# Variations on an Antibody Fv against a YwqK Family Antitoxin

An arginine on one strand of the target lay where CDR-L1 and CDR-L2 of the starting antibody converged, paired with acidic side chains from both loops. The target was a Fusobacterium toxin-antitoxin system antitoxin of the YwqK family, and the site mixed such charged residues with aromatic and aliphatic ones.

Target sequence: MKKLFVFVFLILCTSGFAKIQKVSKGQIKDVGDITISLLEKEPFTGMVVDGRDREYYVKGKPNGKWISFYDNGKMKSIENWKDGMLNGKYILYNERGKKVLETYYKDGIDNGKYAIYYSNGKPRIMGQIKNGVPVGKWKRYNAEGKLAGVSKY

Starting Fv: VH: QVQLVQSGAEVKKPGASVKVSCKASGYLTISYYIHWVRQAPGQGLEWMGYINPIDGSTKYHQNFKDRVTMTRDTSISTAYMELSRLRSDDTAVYYCARGDEPSGTRGGLYYWGQGTTVTVSS VL: DIVMSQSPSSLSASVGDRVTITCKSSQSDKENELYNEYLAWYQQKPGKSPKLLIYWIDNLASGVPDRFSGSGSGTDFTLTISSLQPEDFATYYCQQSGGGITFGQGTKLEIK

Modelled complex:
Amino acid sequence: MKKLFVFVFLILCTSGFAKIQKVSKGQIKDVGDITISLLEKEPFTGMVVDGRDREYYVKGKPNGKWISFYDNGKMKSIENWKDGMLNGKYILYNERGKKVLETYYKDGIDNGKYAIYYSNGKPRIMGQIKNGVPVGKWKRYNAEGKLAGVSKY
Amino acid sequence: QVQLVQSGAEVKKPGASVKVSCKASGYLTISYYIHWVRQAPGQGLEWMGYINPIDGSTKYHQNFKDRVTMTRDTSISTAYMELSRLRSDDTAVYYCARGDEPSGTRGGLYYWGQGTTVTVSS
Amino acid sequence: DIVMSQSPSSLSASVGDRVTITCKSSQSDKENELYNEYLAWYQQKPGKSPKLLIYWIDNLASGVPDRFSGSGSGTDFTLTISSLQPEDFATYYCQQSGGGITFGQGTKLEIK
């Protein structure tokens, strides 16, 4: 018996939006770096929902915002994807809900602002990365938020 | 579930080569570097290098750079470490590992393979 | 090359004790001060893969109990177990990232 009753509904209206197909992890399969819809037997376009986690795909490749969560329900990561590679803002949180890393990717490599935080969420180190390598002035802070040093790379 | 599953134990003679595999699953494997770390019996952890699976670029520790080759096959989500001109002091458990952030070079190595025992003896 | 020196190399303690393990980086160059901020701690039990405990000096890895904590700055770092439990018997490694990865030589913790 074929599961042909999963219906992808694209609604065009005056605002010009489309409905995103939502599937579970059991409805997709990774073949190398391409994610395939098991129902349609084609590269998947849509959103994979796994508990609270949200993972977007276009033609079998990650694309758009990905959000993941710890088992305790707190956010773990926010990722931005383009054509199967990290591209844009990348944020990690600890299990207490505090941001611990913020960086930017360009085609899968750190490029742009970079920040690490103390476990209490206050800034620790901030600077710039160019092609995966620290560059320019980097500021370090103590746990109370006061500037504690500057280094140059 | 993130998993790193390594190839089985190997017994080699001095002068031979060994190629250890590390198959990744449960995540988008092209986006995360794979690191290789070894541990000789009764000794500590020794980092060997990494590979970026996007472009195959590598960084090797100086102690291994003339004998180690790290490669990957993205079609099967598998990384490889080959160590050549084996000596008896290359006897160790060899691990693959991945960070929680893509490079694993600015944080800890969160996920580890089960290890591959390589024994080099005459 | 950076050397990470742990102290002590081994130690025995009782359940309930407060245990402190230290790690010192040979990397004192101001150019490399950023890399000392990437300090991590691992726990390894015999026959098992290492388990990440702490990253970036003081951030607990997922699922690690609150009795573990990290601290330090510059080149001197500390792992503390506030109330030692029987399952904490293991070898502990510090690790620094600075263009590559360097591990300390390990500290074996034995429970009395």
């Amino acid at each position: 018996m074929k599961k042909l009753f999963v219906f992808v509904f694209l609604i065009l209206c005056t605002s010009g939006f489309a409905k995103i197909q939502k599937v579970s992890k059991g409805q997709i399969k990774d073949v190398g770096d391409i994610t395939i819809s098991l129902l349609e037997k084609e590269p998947f376009t849509g959103m994979v929902v796994d508990g609270r986690d949200r993972e977007y795909y276009v033609k079998g490749k990650p694309n758009g915002k990905w959000i993941s969560f710890y088992d305790n329900g707190k956010m773990k990561s926010i990722e931005n994807w383009k054509d199967g590679m990290l591209n844009g803002k990348y944020i990690l949180y600890n299990e207490r809900g505090k941001k611990v890393l913020e960086t930017y990717y360009k085609d899968g490599i750190d490029n742009g602002k970079y920040a690490i935080y103390y476990s209490n969420g206050k800034p620790r180190i901030m600077g710039q990365i160019k092609n995966g390598v620290p560059v320019g002035k980097w500021k370090r802070y103590n746990a109370e938020g006061k500037l504690a040093g500057v280094s140059k790379y | 579930q993130v998993q790193l599953v390594q190839s089985g134990a190997e017994v080699k003679k001095p002068g031979a080569s060994v190629k250890v595999s590390c198959k990744a699953s449960g995540y988008l494997t092209i986006s995360y570097y794979i690191h290789w770390v070894r541990q000789a019996p009764g000794q500590g952890l020794e980092w060997m290098g990494y590979i970026n699976p996007i472009d195959g670029s590598t960084k090797y520790h100086q102690n291994f750079k003339d004998r180690v080759t790290m490669t990957r096959d993205t079609s099967i989500s598998t990384a490889y470490m080959e160590l050549s001109r084996l000596r008896s002091d290359d006897t160790a458990v060899y691990y693959c590992a991945r960070g929680d952030e893509p490079s694993g070079t600015r944080g800890g190595l969160y996920y580890w393979g089960q290890g591959t025992t390589v024994t080099v003896s005459s | 090359d950076i050397v990470m020196s742990q102290s002590p190399s081994s130690l025995s303690a009782s359940v309930g004790d407060r245990v402190t393990i230290t790690c010192k980086s040979s990397q004192s160059d101001k150019e490399n001060e950023l890399y000392n901020e990437y300090l991590a701690w691992y726990q390894q039990k015999p026959g098992k893969s290492p388990k990440l405990l702490i990253y970036w000096i003081d951030n607990l890895a997922s699922g690690v109990p609150d009795r573990f904590s990290g601290s330090g700055s510059g080149t001197d770092f500390t792992l503390t177990i506030s109330s030692l439990q029987p399952e904490d018997f293991a070898t502990y490694y510090c690790q620094q990232s600075g263009g590559g990865i360097t591990f300390g030589q390990g500290t074996k913790l034995e429970i009395k």

Every structure here was modeled, and every binding outcome was a prediction drawn from the modeled interface, not a measurement. Residues are numbered sequentially along each chain, not by an antibody scheme. Each design was compared with its parent, the best design up to that point.

## 1. VL E37R

VL Glu37, in CDR-L1, formed a salt bridge with target Arg124 and lay against both that residue and Ile125. With arginine in its place, the design was predicted to bind more weakly. The new side chain could not be placed reliably, but a positive charge beside target Arg124 plausibly turned attraction into repulsion.

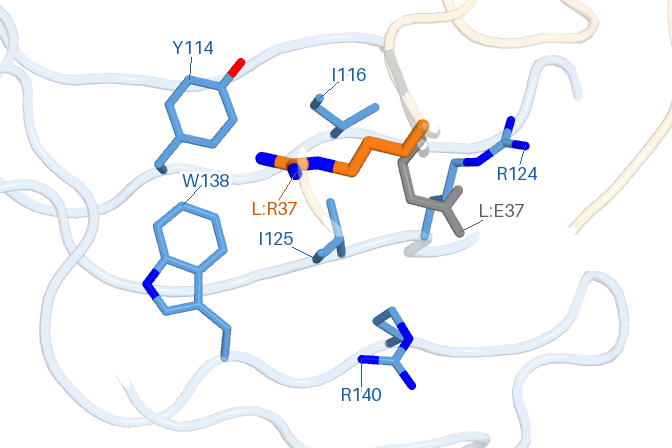
VL E37R is shown with the old side chain in gray, the new one in orange, and target residues including Arg124, Ile125 and Arg140 in blue. Here and below, any dashes link polar atoms that lie close in one sampled model; only those that persist from model to model count as bonds in the text.

## 2. VL E37W

Tryptophan replaced the same glutamate, the partner of target Arg124 and Ile125. The calculation strongly disfavored this mutation. No dependable geometry emerged, though the bulky indole may have fitted too poorly to repay the loss of the salt bridge.

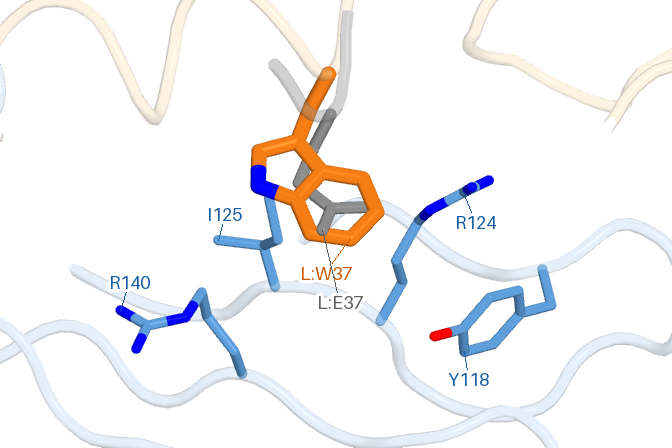
VL E37W is shown with target Tyr118, Arg124, Ile125 and Arg140.

## 3. VL N59F

VL Asn59, in CDR-L2, rested against target Ser119 and was changed to phenylalanine. The predicted effect was negative. The ring's position remained uncertain; a large nonpolar group may have been a poor neighbor for a small, polar loop residue.

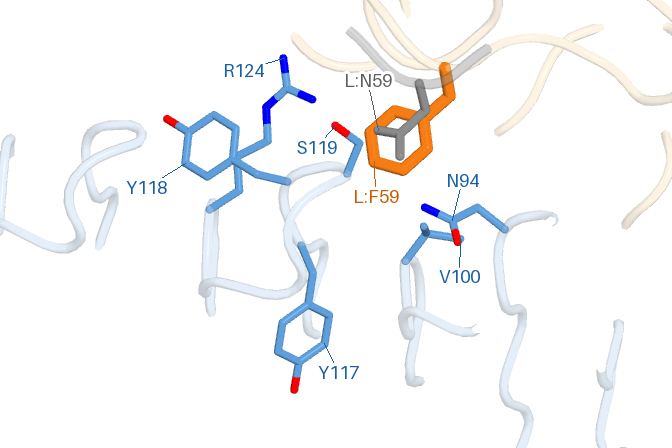
VL N59F appears with target residues including Asn94, Val100 and Ser119.

## 4. VL Y35H

Histidine replaced VL Tyr35, a CDR-L1 residue with no lasting contact with the target. The prediction was essentially unchanged, and the parent was retained. Histidine found no regular partner either, which suggested that this side chain contributed little to recognition.

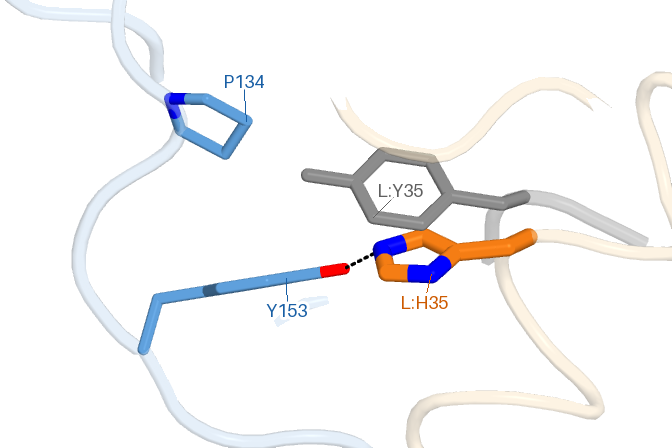
VL Y35H is drawn with target Pro134 and Tyr153.

## 5. VL N32E

VL Asn32, also in CDR-L1 and also without a consistent target partner, became glutamate. This design came out behind in the prediction, leaving the starting Fv as the parent. The glutamate had no well-defined placement, and the contacts did not explain the loss.

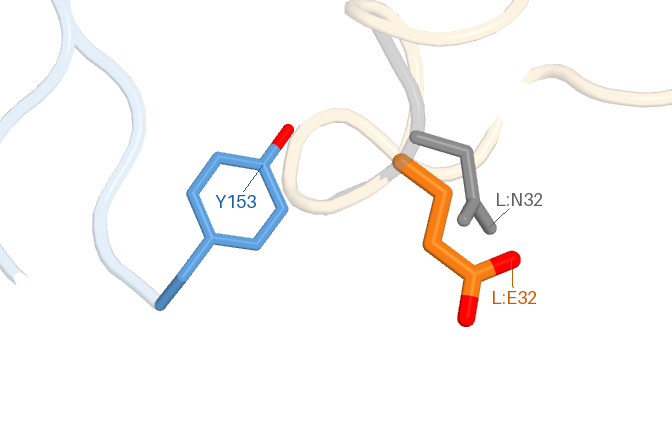
VL N32E is shown with target Tyr153.

## 6. VH S31Y and VL E37Y

Tyrosine replaced both VH Ser31, which touched target Trp81 from CDR-H1, and VL Glu37, which met target Arg124 and Ile125. The pair was predicted to strengthen binding greatly, and this design became the parent.

VH Tyr31 spread across target Pro62, Trp81 and Gly84, while VL Tyr37 stayed against Arg124 and Ile125 without the salt bridge. Elsewhere, VL Glu33 gained contacts with target Ile125 and Tyr153, VH Arg106 exchanged packing for a hydrogen bond at target Tyr114, and VH Pro102 lost touch with target Tyr90. The flat rings probably covered more surface, but neither mutation was tested alone, so the credit belonged to the pair.

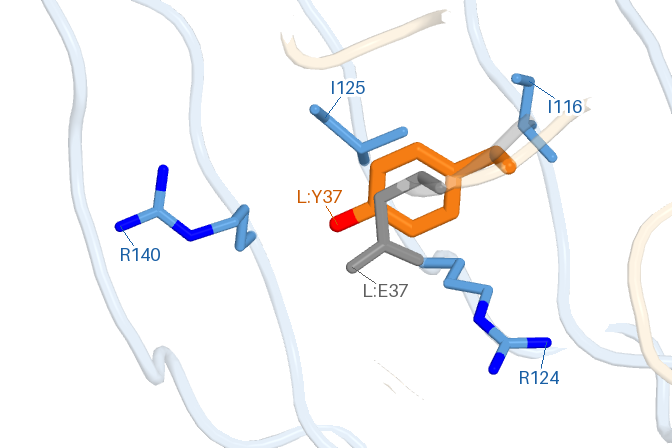
VL E37Y is shown with target Ile116, Arg124, Ile125 and Arg140.

## 7. VH R106K

VH Arg106, in CDR-H3, formed a salt bridge with target Asp110 and hydrogen bonds with Tyr105 and Tyr114. Its replacement by lysine came out about level in the prediction and was not carried forward. Lysine preserved the salt bridge and the bond to Tyr105, and leaned on Tyr114. Either long, positively charged side chain apparently suited this spot.

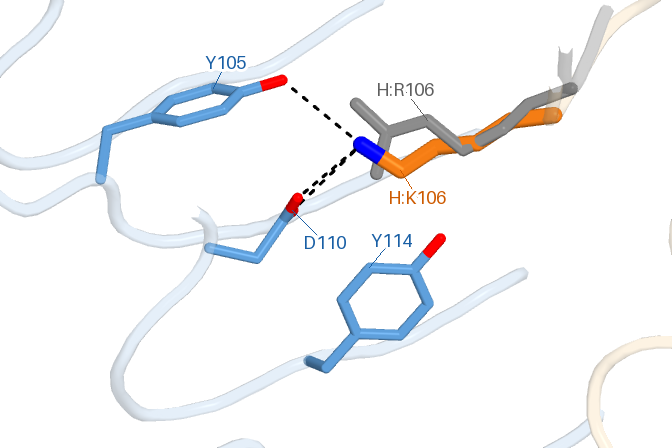
VH R106K appears with target Tyr105, Asp110 and Tyr114.

## 8. VH L28S

In the parent, VH Leu28 of CDR-H1 lay against target Tyr57 and Trp66. The design with serine here was predicted to bind more tightly and became the new parent.

Serine still touched Trp66 and added hydrogen bonds to target Lys25 and Glu55. VH Ile30 also reached target Asp30, and framework VH Thr74 bonded to the backbone of target Gly32, while some VL contacts shifted. A small hydroxyl side chain probably matched the charged neighbors better and let the loop settle closer.

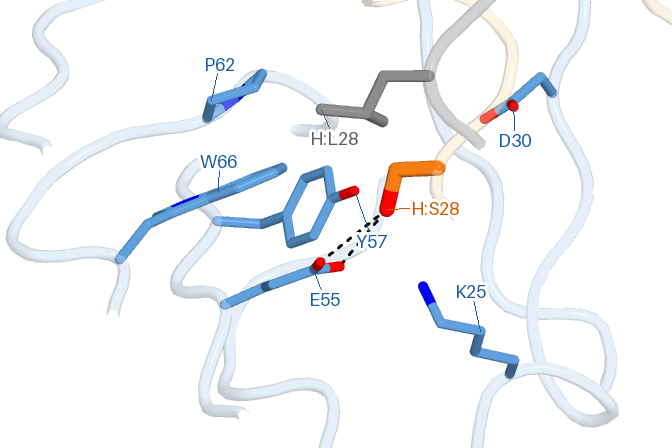
VH L28S is drawn with target residues including Lys25, Glu55, Tyr57 and Trp66.

## 9. VL L34F

VL Leu34, in CDR-L1, sat among target Tyr114, Ile125 and Trp138. Mutation to phenylalanine was predicted to weaken binding. The ring kept Tyr114 and Trp138 and reached target Pro134 and Tyr153, but left Ile125. Next door, VL Glu33 lost its salt bridge with target Arg140. The larger side chain may have displaced the loop at its neighbor's expense.

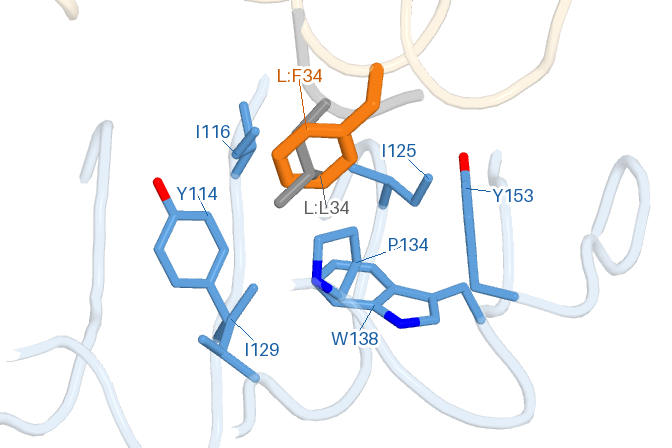
VL L34F is shown with target residues including Tyr114, Ile125, Pro134, Trp138 and Tyr153.

## 10. VH D100E

VH Asp100, the CDR-H3 salt-bridge partner of target Lys76, was lengthened to glutamate. The calculation disfavored the change. The salt bridge survived, but contacts elsewhere were rearranged, and VH Ser28 lost its hydrogen bond to target Lys25. Accommodating the extra methylene may have strained the fit, although the contacts gave no clear cause.

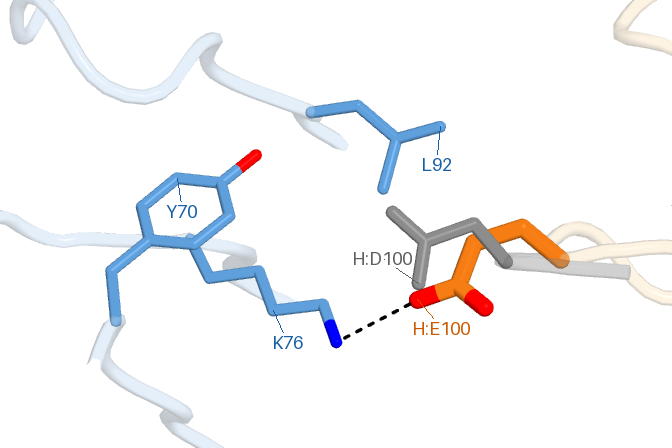
VH D100E appears with target Tyr70, Lys76 and Leu92.

## 11. VH S103F

VH Ser103, in CDR-H3, had no persistent target contact and was replaced by phenylalanine. The predicted effect was positive, and this design took over as parent.

The new ring met target Trp81, and adjacent VH Pro102 gained contact with target Glu79 and Trp81. VH Ser28 gave up target Lys25 and Trp66 while bonding to Tyr57. The gain probably came from enclosing more of Trp81, which VH Tyr31 already touched.

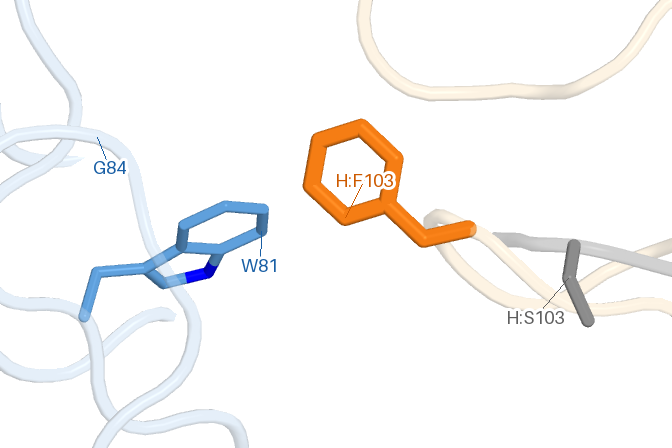
VH S103F is shown with target Trp81 and Gly84.

## 12. VH R106V

Valine was substituted for VH Arg106, which engaged target Tyr105, Asp110 and Tyr114. The design came out far behind in the prediction. Valine made no sustained contact, and other interactions lapsed, including that of VH Pro102 with target Tyr90. A short, uncharged side chain presumably could neither reach the arginine's partners nor satisfy their polar groups.

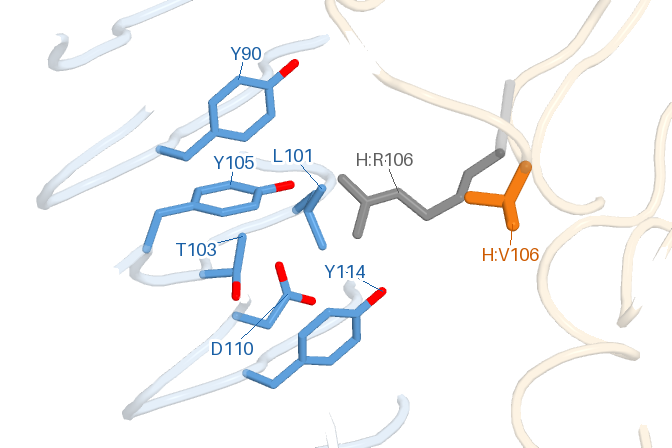
VH R106V is drawn with target residues including Tyr90, Tyr105, Asp110 and Tyr114.

## 13. VH R106F

The same arginine, with its bonds to target Tyr105, Asp110 and Tyr114, was changed to phenylalanine. Binding was predicted to be weaker, so arginine stayed. Despite the nearby tyrosines, the ring found no stable partner. Aromatic bulk apparently could not stand in for a charged hydrogen-bond donor.

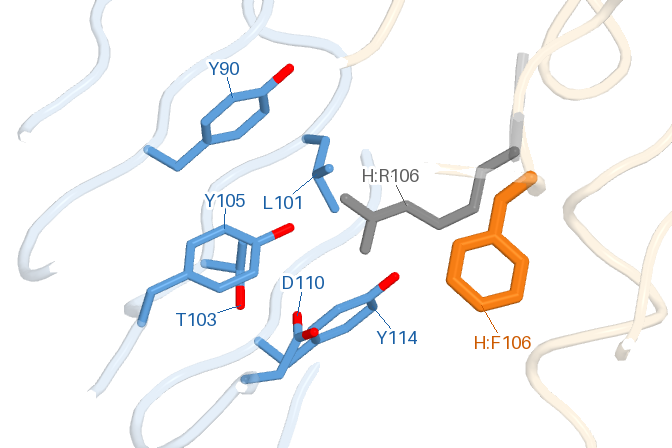
VH R106F appears with target residues including Tyr105, Asp110 and Tyr114.

## 14. VH D100N

VH Asp100, paired with target Lys76, was converted to its amide, asparagine. The predicted effect was neutral, and the parent stood. A hydrogen bond to Lys76 replaced the salt bridge. Set beside the glutamate design, this suggested that length mattered more than charge here.

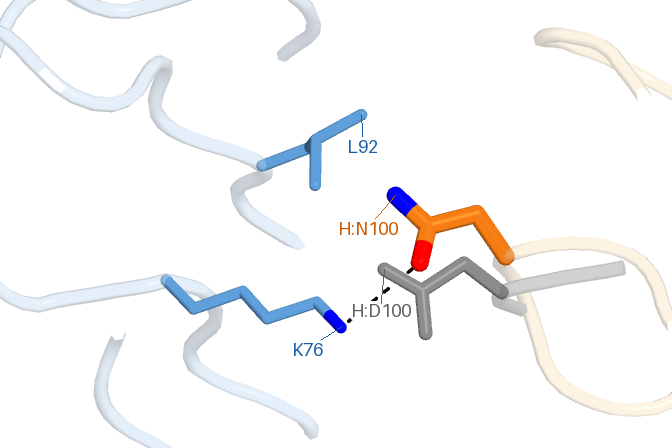
VH D100N is shown with target Lys76 and Leu92.

## 15. VH Y31L and VL W56L

Leucine replaced both VH Tyr31, which lay on target Pro62 and Trp81, and VL Trp56 of CDR-L2, which covered target Val100, Leu101 and Ile116. The design roughly matched the parent in the prediction and was not adopted.

VH Leu31 kept the tyrosine's partners and added target Trp66, whereas VL Leu56 retained only Val100. A gain at one position may have offset a loss at the other, but the paired mutations could not establish that.

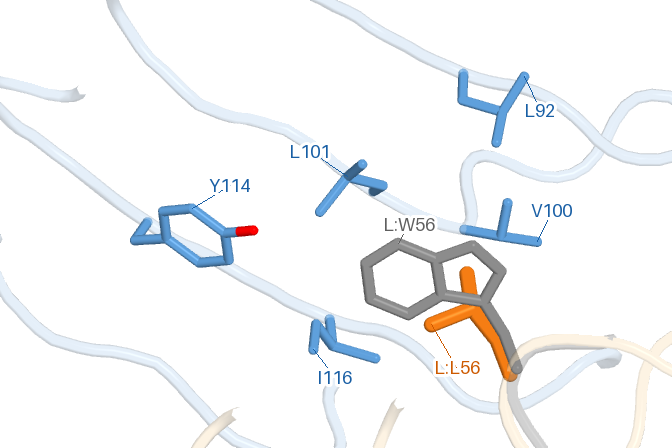
VL W56L is drawn with target residues including Val100, Leu101 and Ile116.

## The final design and the preferences of the site

Design 11 ranked highest. It carried VH L28S, S31Y and S103F with VL E37Y, and was predicted to bind far more tightly than the starting Fv, through a confidently modeled interface.

Final Fv: VH: QVQLVQSGAEVKKPGASVKVSCKASGYSTIYYYIHWVRQAPGQGLEWMGYINPIDGSTKYHQNFKDRVTMTRDTSISTAYMELSRLRSDDTAVYYCARGDEPFGTRGGLYYWGQGTTVTVSS VL: DIVMSQSPSSLSASVGDRVTITCKSSQSDKENELYNYYLAWYQQKPGKSPKLLIYWIDNLASGVPDRFSGSGSGTDFTLTISSLQPEDFATYYCQQSGGGITFGQGTKLEIK

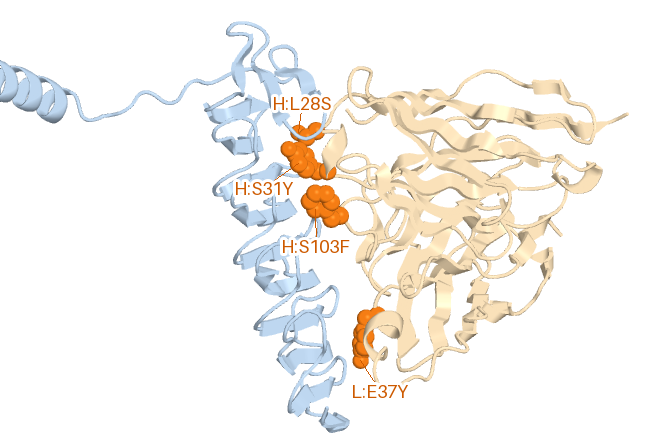
The whole final complex is shown with the target in pale blue, the binder in pale orange, and side chains that differ from the start as orange spheres.

On VH, the predictions favored hydrophobic cover for target Trp81, supplied by Tyr31, Pro102 and Phe103, and a small hydrogen-bonding residue at position 28 near target Glu55. They favored arginine or lysine at position 106, facing target Asp110, and a short polar residue, aspartate or asparagine, at position 100, facing target Lys76.

On VL, they preferred leucine to phenylalanine at position 34 and asparagine to phenylalanine at position 59. Tyrosine at position 37, against target Arg124 and Ile125, was favored in combination with VH Tyr31. VL Trp56 covered the target's aliphatic patch, while VL Glu33 and Asp58, neither of them varied, paired with target Arg140 and Arg124, respectively.

The predictions argued against valine or phenylalanine at VH 106, glutamate at VH 100 or VL 32, and arginine or tryptophan at VL 37. Added rings tended to be favored where they found surface to cover, and disfavored where they appeared to disturb an existing fit.